# Changing a nanobody's interface with a Spirosoma LytTR-type protein

The starting design was a nanobody (VHH) of 112 residues, set against an HTH LytTR-type domain-containing protein from Spirosoma with all three CDRs and part of its framework. The target sequence may cover just one domain.

Target: MNHRPFSLARQVCYLSGEQNYTWTHLLSGYRDLRRGPLALVAQYYPSFLRIHKQYVINPEYLLQIHQQTRSQKRPLFDVELVGGVRLPIAQSRVYTLLPVLQSMLQRNQSQTCSRSCRKAKKTNQILI

Starting nanobody: EVQLVESGGGLVQAGGSLRLSCVASGITNGYGWFAWYRQPPGNERDWVATIRGRRTFEADSVKGRFTVSRDNAKNTLYLQMNSLEPEDTATYYCWDNNLDIWGQGTLVTVSS

The predicted pose of the binder on its target:
């Protein structure tokens, strides 16, 4: 059996569970299959947030939260991650997670703006 | 097998302070997501504050009044509640995201 180290957290976009196996989905588009159920593999990525029985996301790559309009009385939500990835928030977790996700999204947007401004300055490009 | 136990609730007058504790068995606080929620009598649970590592997030209704923190040596999360108002009356719960487990809660009553 190969004892490969887990990919660095910054390289991983999200985890998805498949019975006793877990896919690590890299930003590169590569998928790496690991033995173990999702909760076990997620222990190697403690900064990641579980949003569904089958999905654990890297919150640094959260771009948006979308409300689905299929149900007027019990709306469904999903998250959008970098690279066009859309994943559902489990219905049972919506009320628990939505405020946390909204707070993280606000923080990510603030950091992204600051980084963009800093990058422009460092490249000696004058951007207003 | 993993348990969360809240403590520190009680009766306090408006304007007062309390510190809640959440002790986690078998959980390393430095590596996971924990949150505080509260359930006012007859209402749904509302999010209060979240911590992961050194990052903290607070609901707008408690910003500037409540501070979430942790003690790495004791696997204990704290919620420091200042300038308490009667609307803060609720049962306060600790939650572990990965395991989706809750403590039994600790009641905070703020009298006017």
């Amino acid at each position: 059996m190969n004892h490969r180290p887990f990919s660095l957290a910054r390289q991983v976009c999200y985890l998805s569970g498949e019975q006793n196996y877990t896919w690590t989905h890299l930003l590169s588009g590569y998928r790496d299959l690991r033995r173990g159920p999702l909760a076990l593999v997620a222990q190697y990525y403690p900064s990641f947030l579980r949003i569904h029985k089958q999905y654990v996301i890297n919150p640094e790559y959260l771009l948006q939260i979308h409300q689905q309009t299929r149900s007027q009385k019990r709306p469904l939500f999903d998250v959008e991650l970098v690279g066009g990835v859309r994943l559902p928030i489990a219905q049972s977790r919506v009320y628990t997670l939505l405020p946390v996700l909204q707070s993280m999204l606000q923080r990510n947007q603030s950091q992204t703006c600051s980084r963009s401004c800093r990058k422009a300055k460092k490249t000696n490009q004058i951007l207003i | 097998e993993v348990q969360l136990v809240e403590s520190g609730g009680g009766l306090v007058q408006a304007g007062g302070s309390l510190r809640l504790s959440c002790v986690a068995s078998g959980i390393t606080n430095g590596y996971g997501w924990f949150a505080w929620y509260r359930q006012p009598p007859g209402n749904e649970r509302d999010w209060v504050a979240t911590i992961r590592g050194r990052r903290t997030f607070e609901a707008d209704s408690v910003k500037g009044r409540f501070t979430v923190s942790r003690d790495n040596a004791k696997n204990t999360l704290y919620l420091q509640m200042n300038s308490l108002e009667p609307e803060d009356t609720a049962t306060y719960y600790c939650w572990d995201n990965n395991l989706d487990i809750w403590g039994q809660g600790t009641l905070v009553t703020v009298s006017s």

Numbering is sequential along each chain, with no antibody scheme. Nothing was measured in a lab, so every structure and binding effect here is a computational prediction.

The nanobody's Y37, W47, W95 and W102 lay along a target helix, around T96, L97, P99 and V100. In CDR1, Y31 touched target P46, while W33 hydrogen-bonded to the backbone of target S47 and F48. CDR2 placed F57 farther along the helix and paired R55 with target E60. In CDR3, N97 and N98 held the backbone of target R50, and D100 formed a salt bridge with target R93.

## Y31->T + N97->F

This variant scored below the starting design. Y31 in CDR1 had rested on target P46, and N97 in CDR3 had touched target L49 and R50, hydrogen-bonding to the latter's backbone. No reliable pose emerged for the new pair. Phenylalanine cannot replace that side-chain bond and threonine offers less surface than tyrosine, so either change could be responsible.

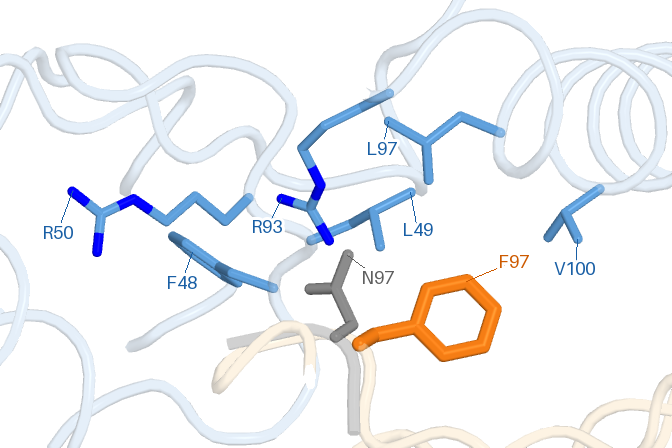
N97->F near target L49, R50, R93 and L97, with the old side chain gray, the new one orange and target residues blue. The close-ups each come from a single predicted structure, whose polar contacts are dashed; only those that persist from model to model count as bonds in the text.

## N98->R + D100->G

Computed binding went down with these CDR3 changes. N98 had bonded to the backbone of target A39 and R50, and D100 had paired with target R93. The variant could not be placed with confidence. Removing an acid and adding a positive charge near target arginines plausibly hurt, though the two effects were not separated.

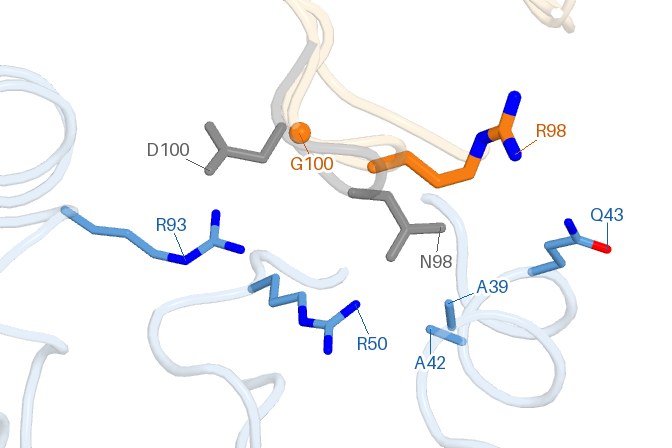
N98->R + D100->G laid onto the earlier design's pose, near target A39, R50 and R93.

## T50->N + F57->Q

This CDR2 pair outperformed the starting design in silico and became the current lead. T50 had leaned on target V100, which N50 only grazed. F57 had covered target S103, M104 and R107, whereas Q57 hydrogen-bonded to S103.

Elsewhere, the binder's N97 gained a backbone hydrogen bond to target R93 and W33 touched target F48. The binder's T56 lost its bond to target R107, and R52 came close to that like charge. An amide may suit the serine on this helix better than a phenyl ring does, but neither change can be credited alone.

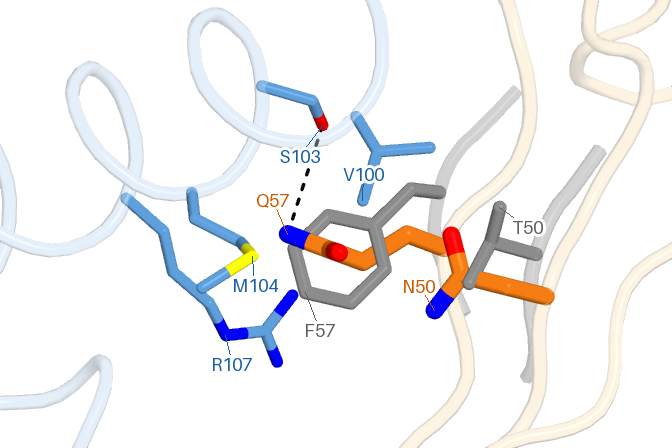
T50->N + F57->Q beside target V100, S103, M104 and R107.

## D100->E

The predicted effect was strongly positive, and this variant became the current lead. In the preceding lead, D100 in CDR3 had simply rested against target R93. E100 kept that contact, formed a salt bridge with R93 and hydrogen-bonded to target S92.

Glutamate has the same charge as aspartate but is one methylene longer, which probably let it reach both partners. Other contacts adjusted too. The binder's W33 traded target F48 and M104 for L97, its R52 gained target P59 and a bond to the S47 backbone, and its N97 left target L49.

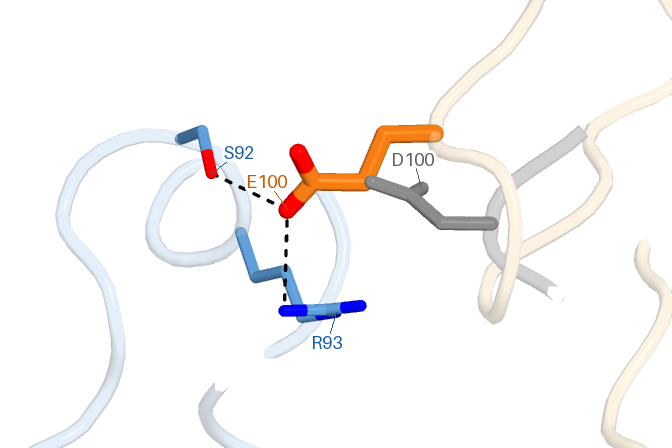
D100->E next to target S92 and R93.

## N50->T + G53->V

The variant scored far below the current lead. Binder position 50 only brushed target V100 with either side chain. G53 in CDR2 had made a backbone-to-backbone hydrogen bond with target P46, which V53 exchanged for packing against P46 and S47.

The binder's W33 gained bonds to the same target loop but lost target L97. R52 also lost target P59, and Q57 lost a bond to the target V100 backbone. Valine may have disturbed how CDR2 sat, although this pairing could not isolate its effect.

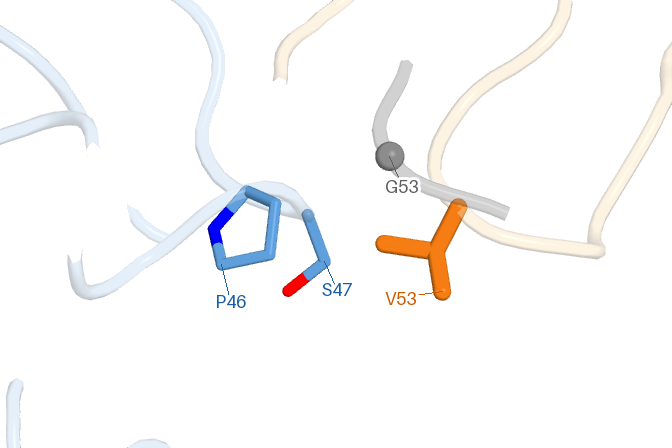
G53->V against target P46 and S47.

## Q57->Y

Computed binding fell sharply. In the current lead, Q57 in CDR2 hydrogen-bonded to target S103 and the V100 backbone while lying against M104. The tyrosine variant had no dependable pose. A rigid ring with a distant hydroxyl is probably unable to reproduce the bonds of glutamine's flexible amide.

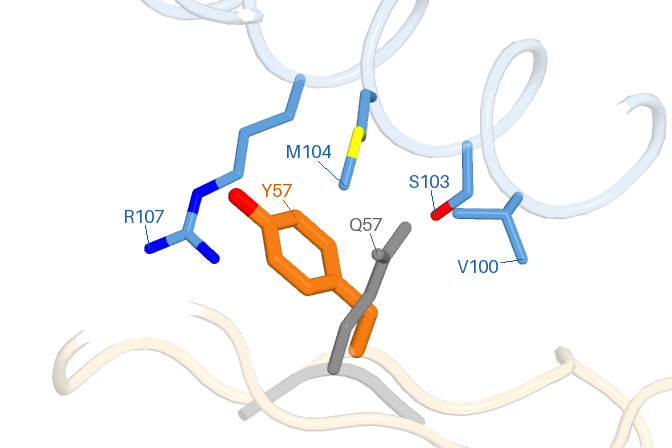
Q57->Y beside target V100, S103, M104 and R107.

## G53->V

On its own, this change underperformed the current lead by a wide margin in silico. V53 touched target P46, but the backbone hydrogen bond that G53 had made there disappeared, as did the contact between the binder's R52 and target P59.

Glycine allows close approach and backbone angles that a branched residue resists. That probably mattered more here than added hydrophobic surface, and valine alone was enough to cause a large predicted loss.

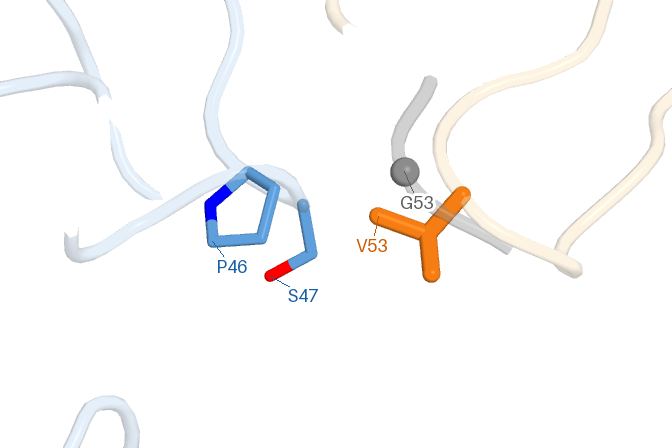
G53->V at the target loop holding P46 and S47.

## N97->Y

This CDR3 change had a strongly negative predicted effect. In the current lead, N97 hydrogen-bonded to the backbone of target R50 and engaged target R93 through both its side chain and its backbone. With tyrosine, the binder's placement was uncertain. A compact amide that both donates and accepts hydrogen bonds seems hard to replace between those residues.

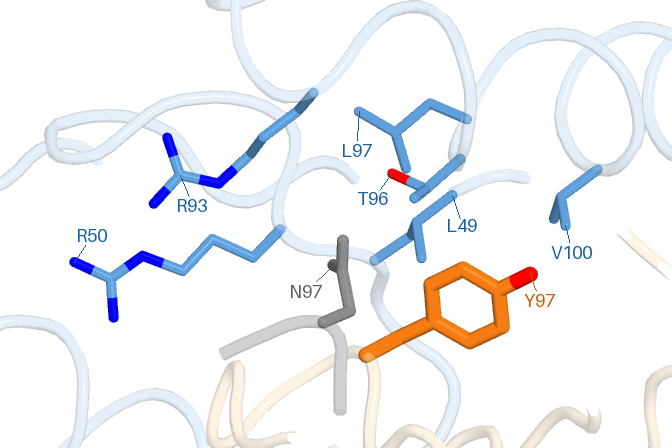
N97->Y among target L49, R50, R93 and L97.

## Q57->M

Methionine scored below the current lead. M57 lay against target S103 and M104, but glutamine's hydrogen bonds to S103 and the V100 backbone were gone. The two side chains are similar in size and flexibility, so the comparison suggests that the polar tip itself contributed. Filling the space did not seem to be enough.

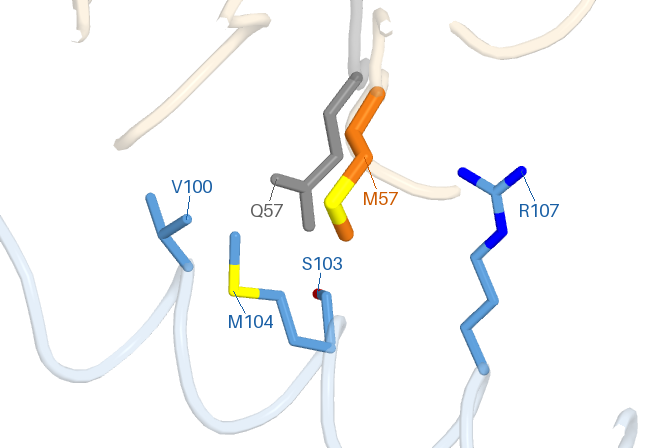
Q57->M alongside target V100, S103 and M104.

## Y31->N + G53->V

Computed binding dropped relative to the current lead. Y31 in CDR1 had been touching target Q43, while N31 touched P46. V53 again replaced glycine's backbone bond with packing against target P46 and S47.

The binder's N29 gained a bond to the target Q43 backbone, and W33 moved from target L97 to S47 and M104. The binder's Q57 and N97 each lost a hydrogen bond. The decline was milder than with G53->V alone, so N31 may have compensated partly, but its effect with glycine in place is unknown.

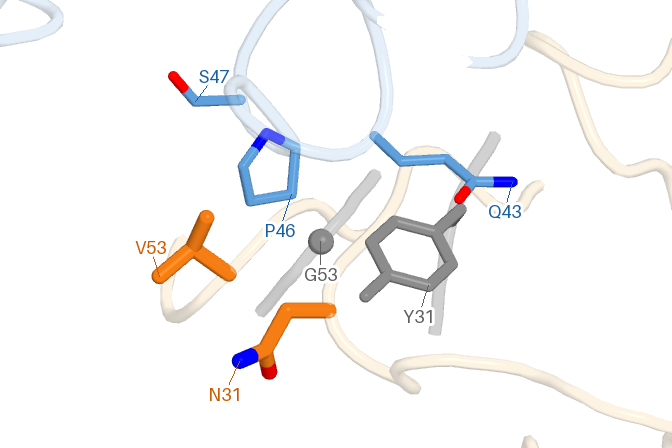
Y31->N + G53->V near target Q43, P46 and S47.

## Q57->Y + N97->Y

The double tyrosine variant scored well below the current lead. It removed the amide that bonded to target V100 and S103 along with the one that bonded to target R50 and R93, and it yielded no trustworthy pose. Each change had been strongly unfavorable alone, and combining them brought no rescue.

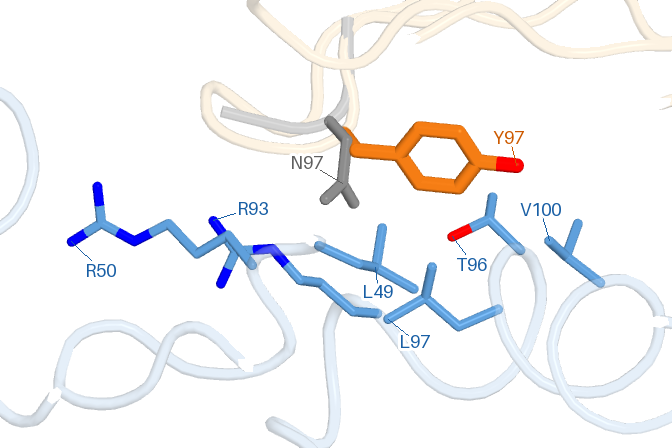
N97->Y laid onto the earlier design's pose, near target R50, R93 and L97.

## Y31->N + N97->Y

The predicted effect of this pair was heavily negative. N31 touched target P46, where Y31 had touched Q43. Y97 gave up asparagine's bonds to target R50 and R93 and settled against target L49, L97 and V100.

The whole pose shifted, with the binder's W33 losing target L97 and W47 losing target V100 and S103. The tyrosine seems to have found hydrophobic partners at the tryptophans' expense, although N31 may have contributed to the shift.

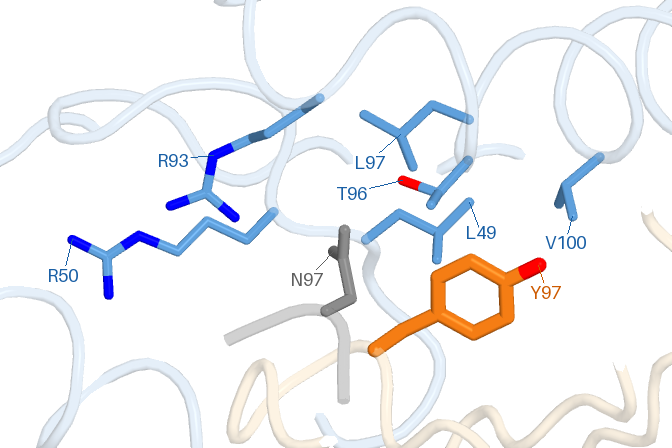
N97->Y with target L49, R50, R93, L97 and V100.

## N97->D

Computed binding went down steeply. D97 formed a salt bridge with target R93, but asparagine's hydrogen bonds to R93 and the R50 backbone were lost. The binder's W102 gained target Y95, while R52 lost target P59.

Aspartate has nearly the same shape as asparagine but lacks its hydrogen-bond donor, which the target backbone probably needs. The new charge pair may also have added little, since the binder's E100 already served R93.

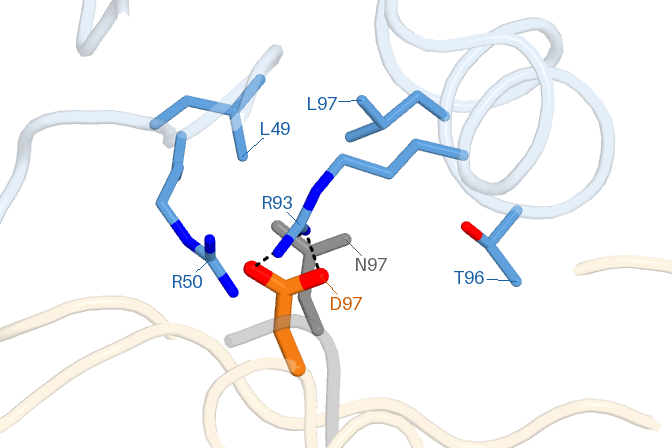
N97->D near target R50 and R93.

## R55->K

This variant scored about level with the current lead, which was kept. R55 in CDR2 had formed a salt bridge with target E60. K55 preserved it and also touched target S47. The positive charge appears to matter more here than which basic group carries it.

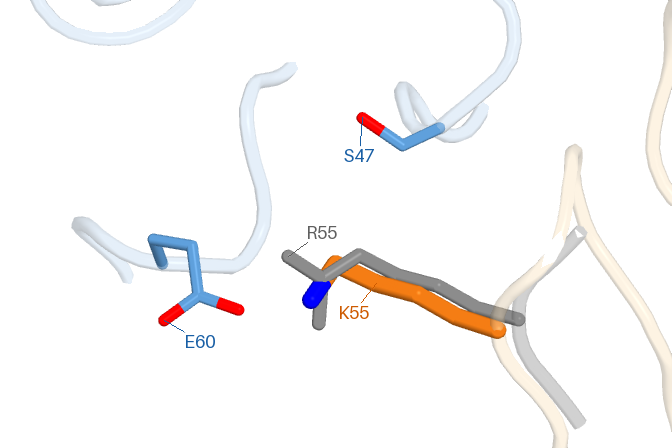
R55->K with target S47 and E60.

## N97->T

Threonine underperformed the current lead badly in silico. N97 had linked target R50 and R93, and no convincing pose was found for its replacement. Threonine is small and polar, but its shorter, branched side chain probably cannot span the same partners.

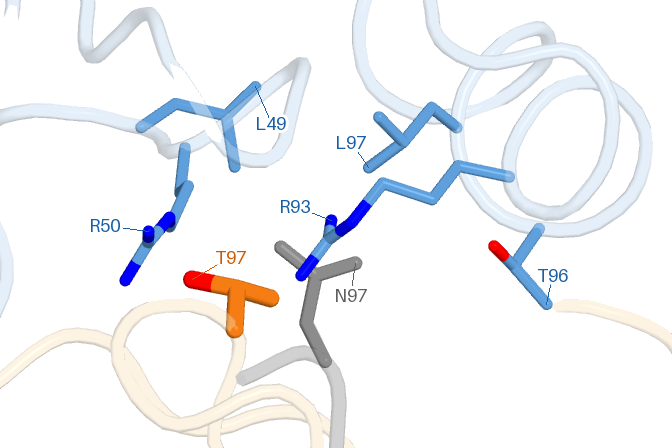
N97->T among target L49, R50, R93 and L97.

## G32->D + N97->Y

These changes scored far below the current lead. G32 in CDR1 had made no consistent target contact, whereas N97 had bonded to target R50 and R93. The variant's position on the target was unresolved. N97->Y had caused a large predicted loss by itself, so little can be inferred about D32.

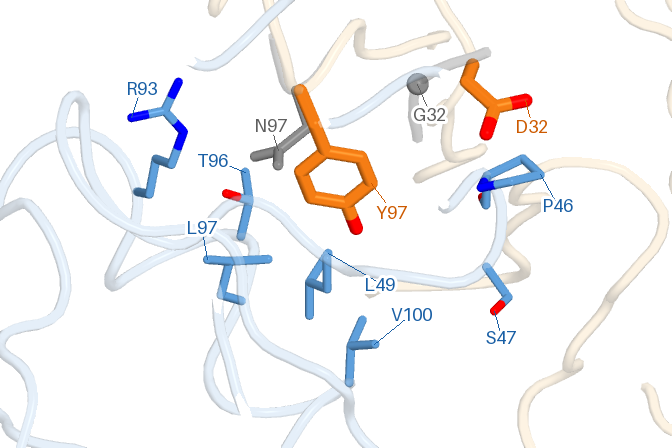
G32->D + N97->Y laid onto the earlier design's pose, near target P46, S47, L49 and R93.

## The final design and what the target favors

The best design carried T50->N + F57->Q + D100->E. It scored far above the start, with moderate confidence in its predicted interface.

Final nanobody: EVQLVESGGGLVQAGGSLRLSCVASGITNGYGWFAWYRQPPGNERDWVANIRGRRTQEADSVKGRFTVSRDNAKNTLYLQMNSLEPEDTATYYCWDNNLEIWGQGTLVTVSS

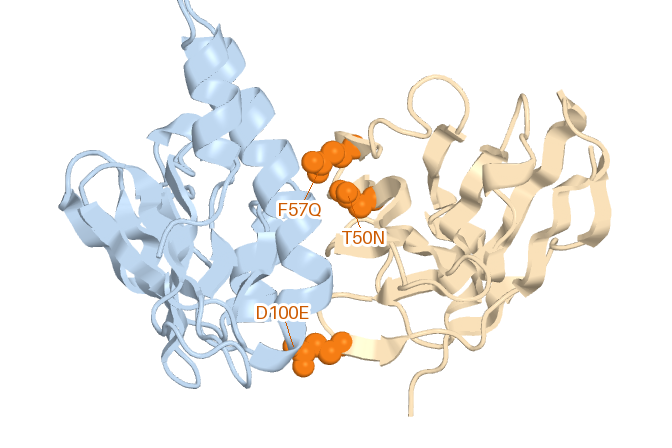
The final complex, with the target pale blue, the binder pale orange and side chains that differ from the start as orange spheres.

The predictions favor precisely placed polar groups around an aromatic core. The binder's W33, Y37, W47, W95 and W102 cover the target helix from T96 to S103, though none was varied. Binder position 100 favors glutamate, which reaches target S92 and R93. Position 97 favors asparagine, linking target R93 to the R50 backbone, and position 57 favors glutamine, bonding to target S103 and the V100 backbone.

Glycine at binder position 53 preserves the backbone bond to target P46, and either arginine or lysine at 55 pairs with target E60. The preferences at binder positions 31, 32, 50 and 98 remain uncertain because they were changed only in combinations.

The predictions argue against valine at binder position 53, tyrosine or methionine at 57, and tyrosine, aspartate or threonine at 97. At these positions, extra packing or a new salt bridge did not make up for the modelled hydrogen bonds that were lost.